# Shaping a minibinder for a DUF3037 protein

The target is a DUF3037 domain-containing protein from Actinomycetes. Its site combines several strands with neighbouring helices and loops, and a 66-residue minibinder meets it with two helices and an N-terminal loop. Nothing here is measured: every structure and every effect on binding is a computed prediction.

Target sequence: MNGYQYVVLRLVPRVDREEFLNVGVVLYSQDAGFLDAAWEIDERRAGCFAPGCDLDGVRAVLERLQALCRGESGRGLPTFDKPGQRFGWIIAPRSTVVQPGPVHGGLTADPGAELNRLLDAYVRT

Starting binder: GLPSFAEILRAAALRALRAYRADPTPENRIILSNFFGTFLDGDGDEGSDPEENAAFERLMRSVLAQ

Structure prediction before any mutation:
Amino acid sequence: MNGYQYVVLRLVPRVDREEFLNVGVVLYSQDAGFLDAAWEIDERRAGCFAPGCDLDGVRAVLERLQALCRGESGRGLPTFDKPGQRFGWIIAPRSTVVQPGPVHGGLTADPGAELNRLLDAYVRT
Amino acid sequence: GLPSFAEILRAAALRALRAYRADPTPENRIILSNFFGTFLDGDGDEGSDPEENAAFERLMRSVLAQ
Repeated sequence: MNGYQYVVLRLVPRVDREEFLNVGVVLYSQDAGFLDAAWEIDERRAGCFAPGCDLDGVRAVLERLQALCRGESGRGLPTFDKPGQRFGWIIAPRSTVVQPGPVHGGLTADPGAELNRLLDAYVRT
Repeated sequence: GLPSFAEILRAAALRALRAYRADPTPENRIILSNFFGTFLDGDGDEGSDPEENAAFERLMRSVLAQ
């Protein structure tokens, strides 16, 4: 069994309204050496929630966050040697449209399966 | 203004510590230890207070030495 942390990623089209739609999850387990993100945008639901939102831009941000989790150096992204530092950058509030939720913890035998379970629980309709 | 990685992770780890103290299971200890390990990866974060980081590290080492 491995300890892990996660955040739910939120689409926040208007920060002043305190409204958001869950669109992804980032999971980190130092013990298992696991850091990855999963995301899913239901276009109908997102379109109703945030009409006029640039969903392609949101997908691009989510793809960059996933690339960072996997250790892929992207231009415009910080370079970190340790996965915990990459996770730390993700959980810090730096995005206006895609924002992390609170950090939660858990225990799992399979971080990949747990990431998918959390995606089902928080994001999928 | 915005909290640093160390500040966010200390806050989350303190919540895990509270949970462990309320229910000191091996499972809760592993969760807590994982938070501490993640915090240590961020050592040297310029956006955080070194004194607070040192105090937190002492606390966690004390708790996890038991």

Each candidate makes one mutation in the template, meaning the best design so far. Mutated residues always belong to the binder.

## Helix 2 and the N-terminal loop

Candidate 1. Ile31, on helix 2, rests against the target's Gly106 and Leu107. Does alanine in place of Ile31 favour binding or disfavour it?

Prediction: Disfavours it, strongly. No reliable bound arrangement emerges. Alanine is probably too short to cover this nonpolar patch of strand.

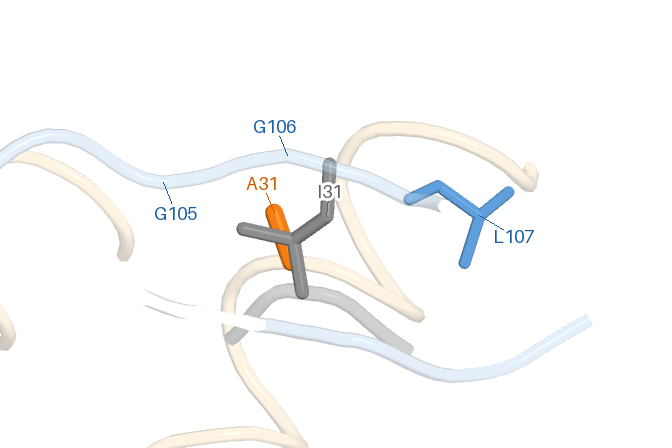
Alanine (orange) in place of Ile31 (gray), overlaid on the template's pose, with target Gly105, Gly106 and Leu107 (blue). Each close-up shows one of several predicted models, with close polar atoms joined by dashes; a bond that most other predictions lack is treated as absent in the text.

Candidate 2. Leu2, in the N-terminal loop, touches the target's Pro93. With phenylalanine in place of Leu2, is binding increased, decreased or unchanged?

Prediction: Essentially unchanged, so leucine stays. The ring reaches target Arg94 and Ser95 as well as Pro93, but the wider contact appears to add little.

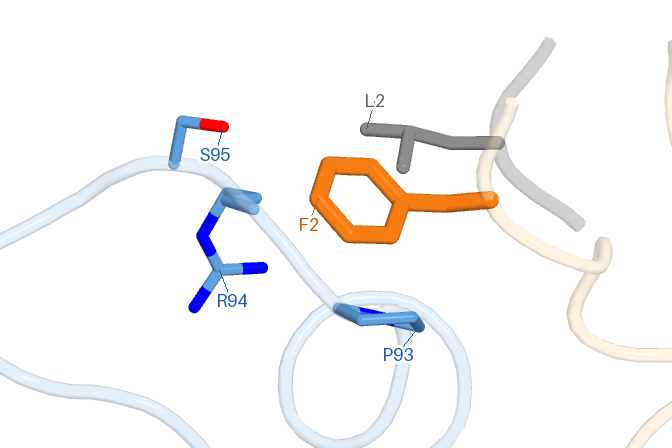
Phenylalanine in place of Leu2, with target Pro93, Arg94 and Ser95.

Candidate 3. Thr38, on helix 2, hydrogen-bonds to the target's Gln5 and lies against both it and Tyr28. What is the call on tyrosine in place of Thr38: keep, cut or indifferent?

Prediction: Cut; modelled binding worsens greatly. The binder cannot be placed with confidence, plausibly because the ring overfills the space that threonine occupies.

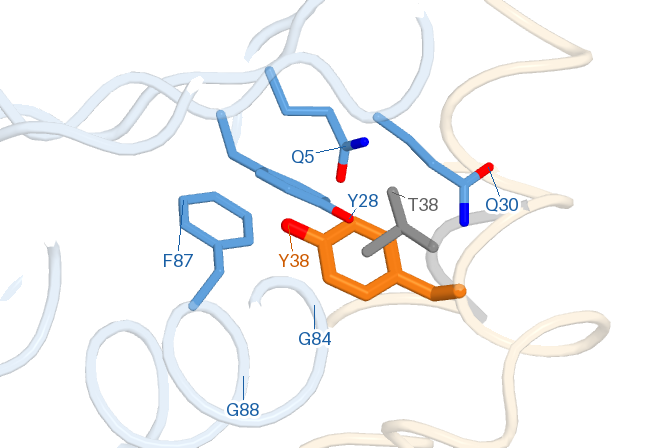
Tyrosine in place of Thr38, overlaid on the template's pose, with target Gln5, Tyr28 and Phe87.

## Along the face of helix 2

Candidate 4. Gly42 only grazes the target's Gln85. With asparagine in place of Gly42, does binding go down?

Prediction: No, it is expected to rise sharply, and this candidate becomes the template. Asn42 hydrogen-bonds to the backbone of target Gly84, and the binder's Phe5 gains contact with target Trp89. The amide probably anchors this part of the helix in a way glycine cannot.

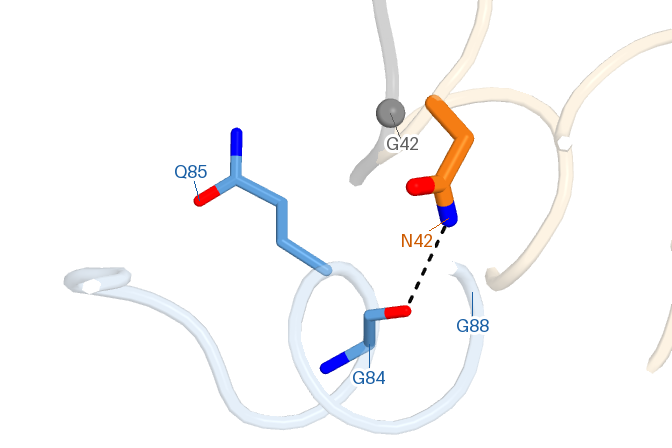
Asparagine in place of Gly42, with target Gly84, Gln85 and Gly88.

Candidate 5. In the new template, Thr38 still bonds to target Gln5 and touches Tyr28. Briefly, what does valine in place of Thr38 do to binding?

Prediction: No appreciable effect, and threonine stays. Valine gives up the hydrogen bond but fits against target Gln5, Tyr28 and Gln30. Valine and threonine are nearly the same shape, so, given the tyrosine result, compact size seems to matter more than the hydroxyl.

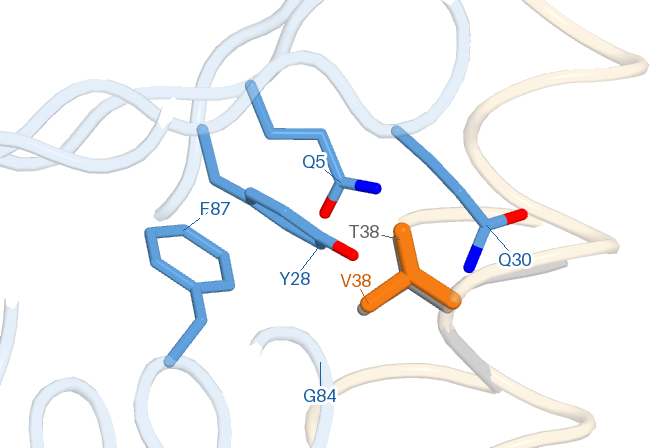
Valine in place of Thr38, with target Gln5, Tyr28 and Gln30.

Candidate 6. Asn42 bonds to the backbone of target Gly84. Does histidine in place of Asn42 favour binding or disfavour it?

Prediction: Disfavours it heavily. The modelled complex is too uncertain to supply contacts. Histidine can form hydrogen bonds, but its ring may be unable to reproduce the amide's geometry.

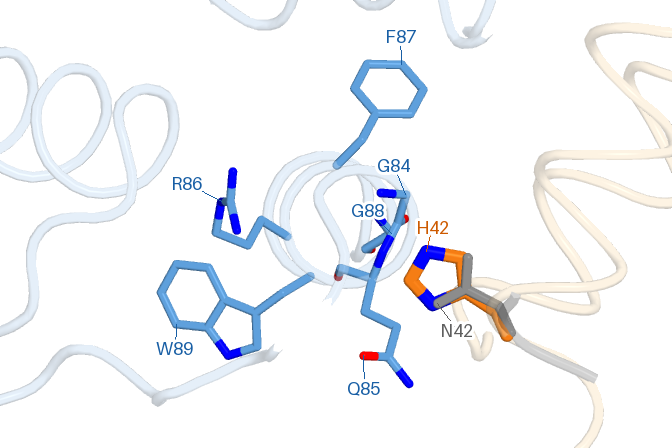
Histidine in place of Asn42, overlaid on the template's pose, with target Gly84 through Trp89.

Candidate 7. Ile31 covers target Gly106 and Leu107. Is binding increased, decreased or unchanged by leucine in place of Ile31?

Prediction: Decreased. Leucine keeps both contacts and adds target Gly105, so the contacts alone do not explain the loss. Isoleucine branches closer to the backbone, which may fit this surface better.

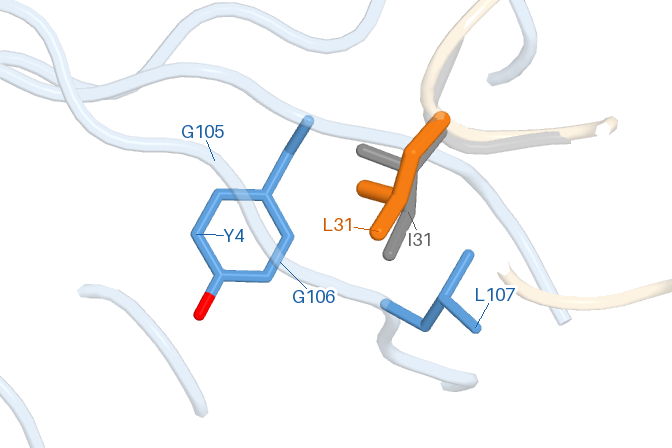
Leucine in place of Ile31, with target Tyr4, Gly105, Gly106 and Leu107.

Candidate 8. Asp41 forms a salt bridge with the target's Lys82, hydrogen-bonds to its Gln30 and touches its Gly84. Keep, cut or indifferent: tyrosine in place of Asp41?

Prediction: Cut; computed binding is far worse. No dependable pose is found. Tyrosine removes the charge that pairs with lysine and also adds bulk, and either could be responsible.

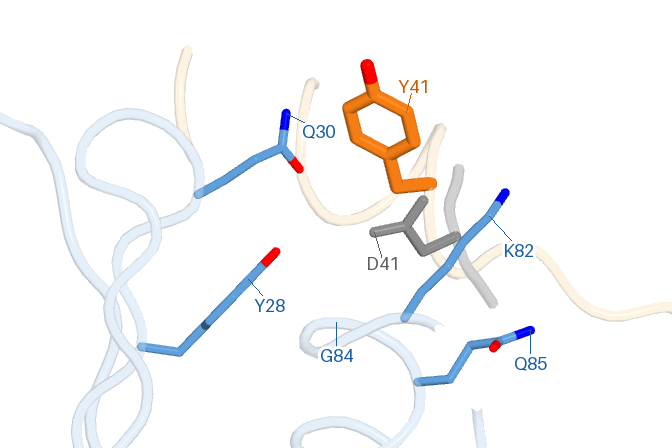
Tyrosine in place of Asp41, with target Gln30, Lys82 and Gly84.

Candidate 9. Gly37 uses its backbone to hydrogen-bond to target Gln30. Does binding fall with serine in place of Gly37?

Prediction: Yes, it is expected to fall. Serine makes its own bond to Gln30, but the binder's Asp41 loses its bond to that residue. The hydroxyl may be competing for a partner that is already well engaged.

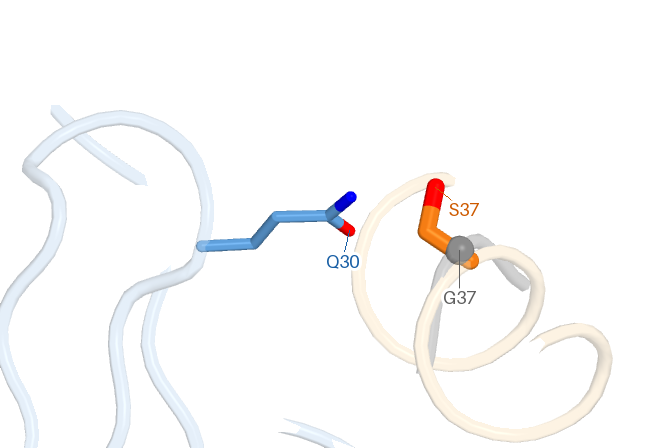
Serine in place of Gly37, with target Gln30.

Candidate 10. Ile31 offers a pure hydrocarbon surface to target Gly106 and Leu107. In brief, how does glutamine in place of Ile31 affect binding?

Prediction: Impairs it. Glutamine reaches the same residues, but its polar amide probably suits them less well. Together with alanine and leucine, it suggests that size, shape and nonpolar character all count here.

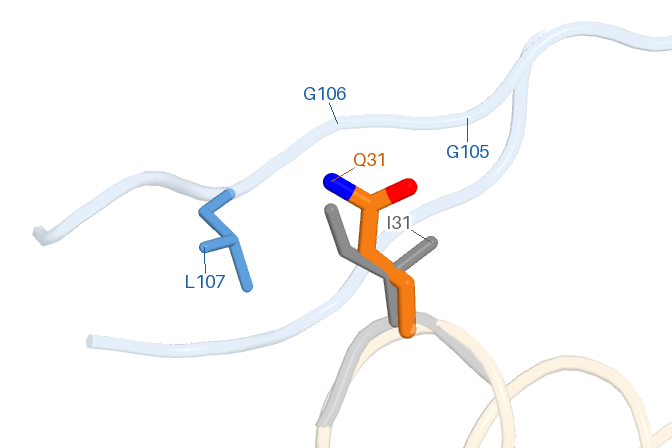
Glutamine in place of Ile31, with target Gly105, Gly106 and Leu107.

Candidate 11. Phe35 lies against the target's Gln5, Val103 and Gly105. Is binding favoured or disfavoured by alanine in place of Phe35?

Prediction: Favoured, and Ala35 joins Asn42 in the template. Alanine only brushes Gln5, but contacts shift elsewhere. The binder's Leu9 meets target Phe87. Its Asn34 loses hydrogen bonds to target Gly3 and Gln5, instead touching Asp31 and bonding to that residue's backbone. Removing the ring may let the helices settle more comfortably.

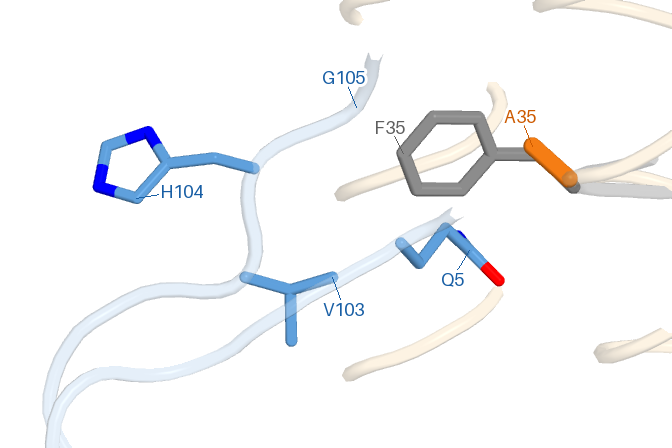
Alanine in place of Phe35, with target Gln5, Val103 and Gly105.

## Helix 1 and the loop before it

Candidate 12. Ala12, on helix 1, touches the target's Val103. Classify binding with isoleucine in place of Ala12: increased, decreased or unchanged?

Prediction: Decreased, by a wide margin. Isoleucine still touches Val103, and helix 2 gains contacts with target Gln5, Tyr28 and Gln85. However, the binder's Leu9 and Thr38 both lose target Phe87. The larger side chain may act as a wedge that tilts the binder.

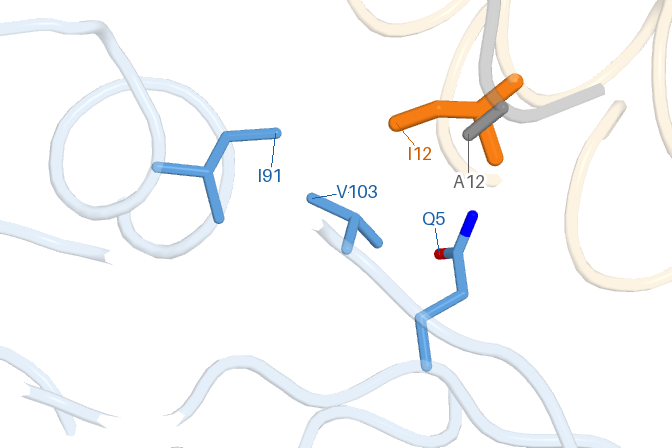
Isoleucine in place of Ala12, with target Gln5, Ile91 and Val103.

Candidate 13. The loop residue Leu2 leans on target Pro93. What is the call on valine in place of Leu2: keep, cut or indifferent?

Prediction: Indifferent; modelled binding is about flat, and leucine remains. Valine also touches Pro93, so a shorter side chain apparently suffices.

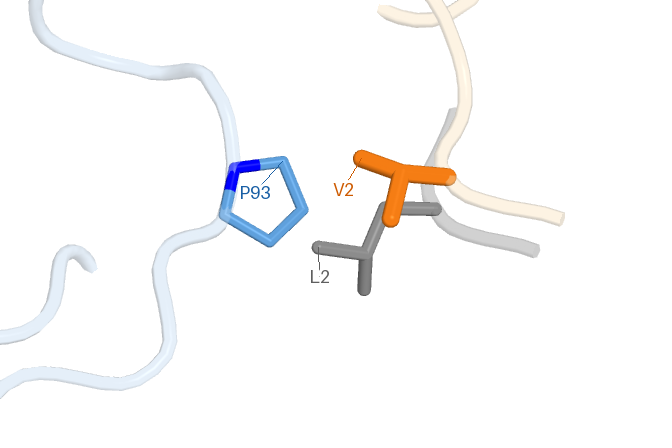
Valine in place of Leu2, with target Pro93.

Candidate 14. Phe5, on helix 1, spreads over the target's Gly88, Trp89 and Ala92. With alanine in place of Phe5, does binding go down?

Prediction: No, computed binding goes up, and Ala5 enters the template. Alanine touches only Gly88, while the binder's Ile8 loses target Ala92 and its Leu9 loses target Phe87. These losses do not explain the gain, though the ring may crowd the target's helix.

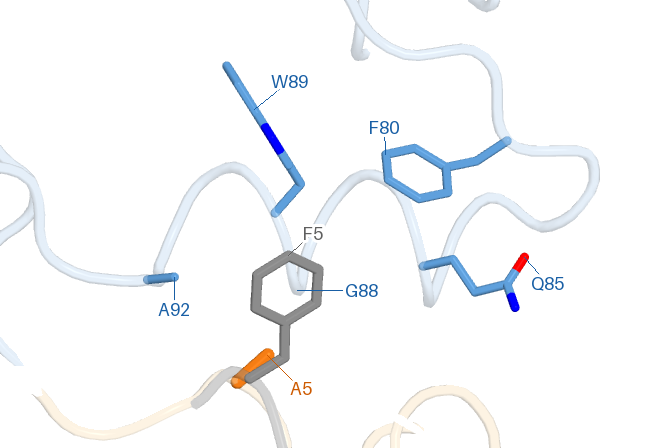
Alanine in place of Phe5, with target Gly88, Trp89 and Ala92.

Candidate 15. With Ala5 now nearby, Leu2 still rests on target Pro93. Briefly, what does phenylalanine in place of Leu2 do to binding in this template?

Prediction: Little or nothing, so the template stands. This time the ring touches only Pro93. The position appears tolerant of different nonpolar shapes.

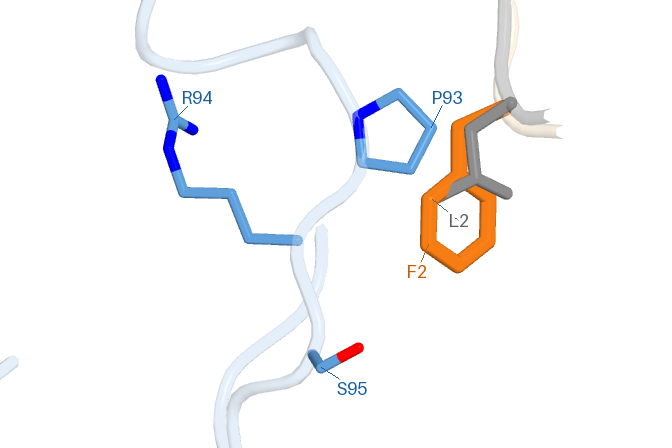
Phenylalanine in place of Leu2, with target Pro93, Arg94 and Ser95.

## Where helix 2 meets the target's helix

Candidate 16. Asn42 retains its hydrogen bond to the backbone of target Gly84. Does tyrosine in place of Asn42 favour binding or disfavour it?

Prediction: Disfavours it. Tyrosine lies across target Gly84, Gln85 and Gly88 without that bond. The binder's Gly37 and Asp41 lose their bonds to target Gln30, and the salt bridge to Lys82 breaks. Asp41 gains a bond to target Tyr28 and the binder's Leu9 regains target Phe87, apparently too little compensation. Since the smaller histidine also fares poorly, hydrogen-bond geometry probably matters more than size alone.

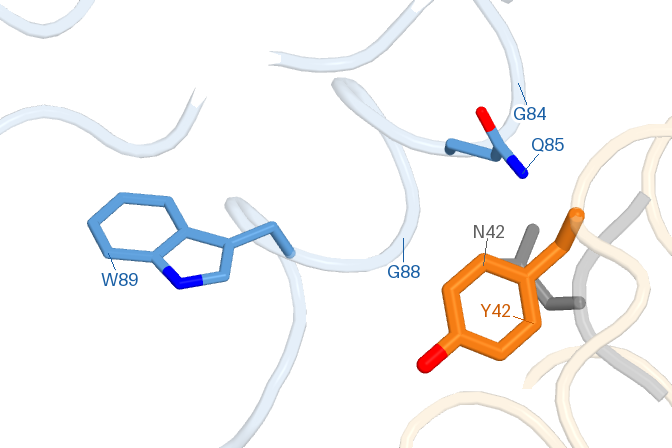
Tyrosine in place of Asn42, with target Gly84, Gln85 and Gly88.

## The whole interface

The best design is candidate 14, with alanine in place of Phe5, alanine in place of Phe35 and asparagine in place of Gly42. It is predicted to bind far better than the start, with a confidently modelled interface.

Final binder: GLPSAAEILRAAALRALRAYRADPTPENRIILSNAFGTFLDNDGDEGSDPEENAAFERLMRSVLAQ

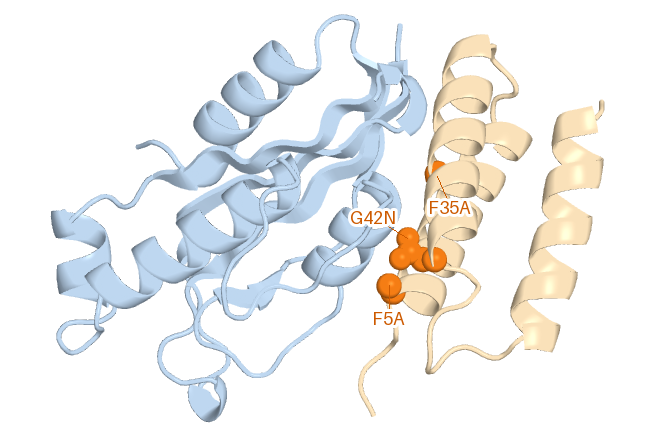
The final complex, with the target pale blue, the binder pale orange and its Ala5, Ala35 and Asn42 side chains as orange spheres.

The predictions favour a binder anchored by helix 2 in two ways. At one end, isoleucine at position 31 covers target Gly106 and Leu107, and alanine, leucine and glutamine all do worse. At the other lies a polar network: glycine at 37 bonding to target Gln30, aspartate at 41 engaging Gln30 and Lys82, and asparagine at 42 reaching the Gly84 backbone.

Around these anchors, the predictions favour small side chains: alanine at binder positions 5, 12 and 35, and threonine or valine at 38. Position 2 accepts leucine, valine or phenylalanine about equally. They argue against the aromatic rings tried at 5, 35, 38, 41 and 42, against isoleucine at 12 and against serine at 37. On this target, a side chain that touches more residues is often no better in the model than a small one that fits.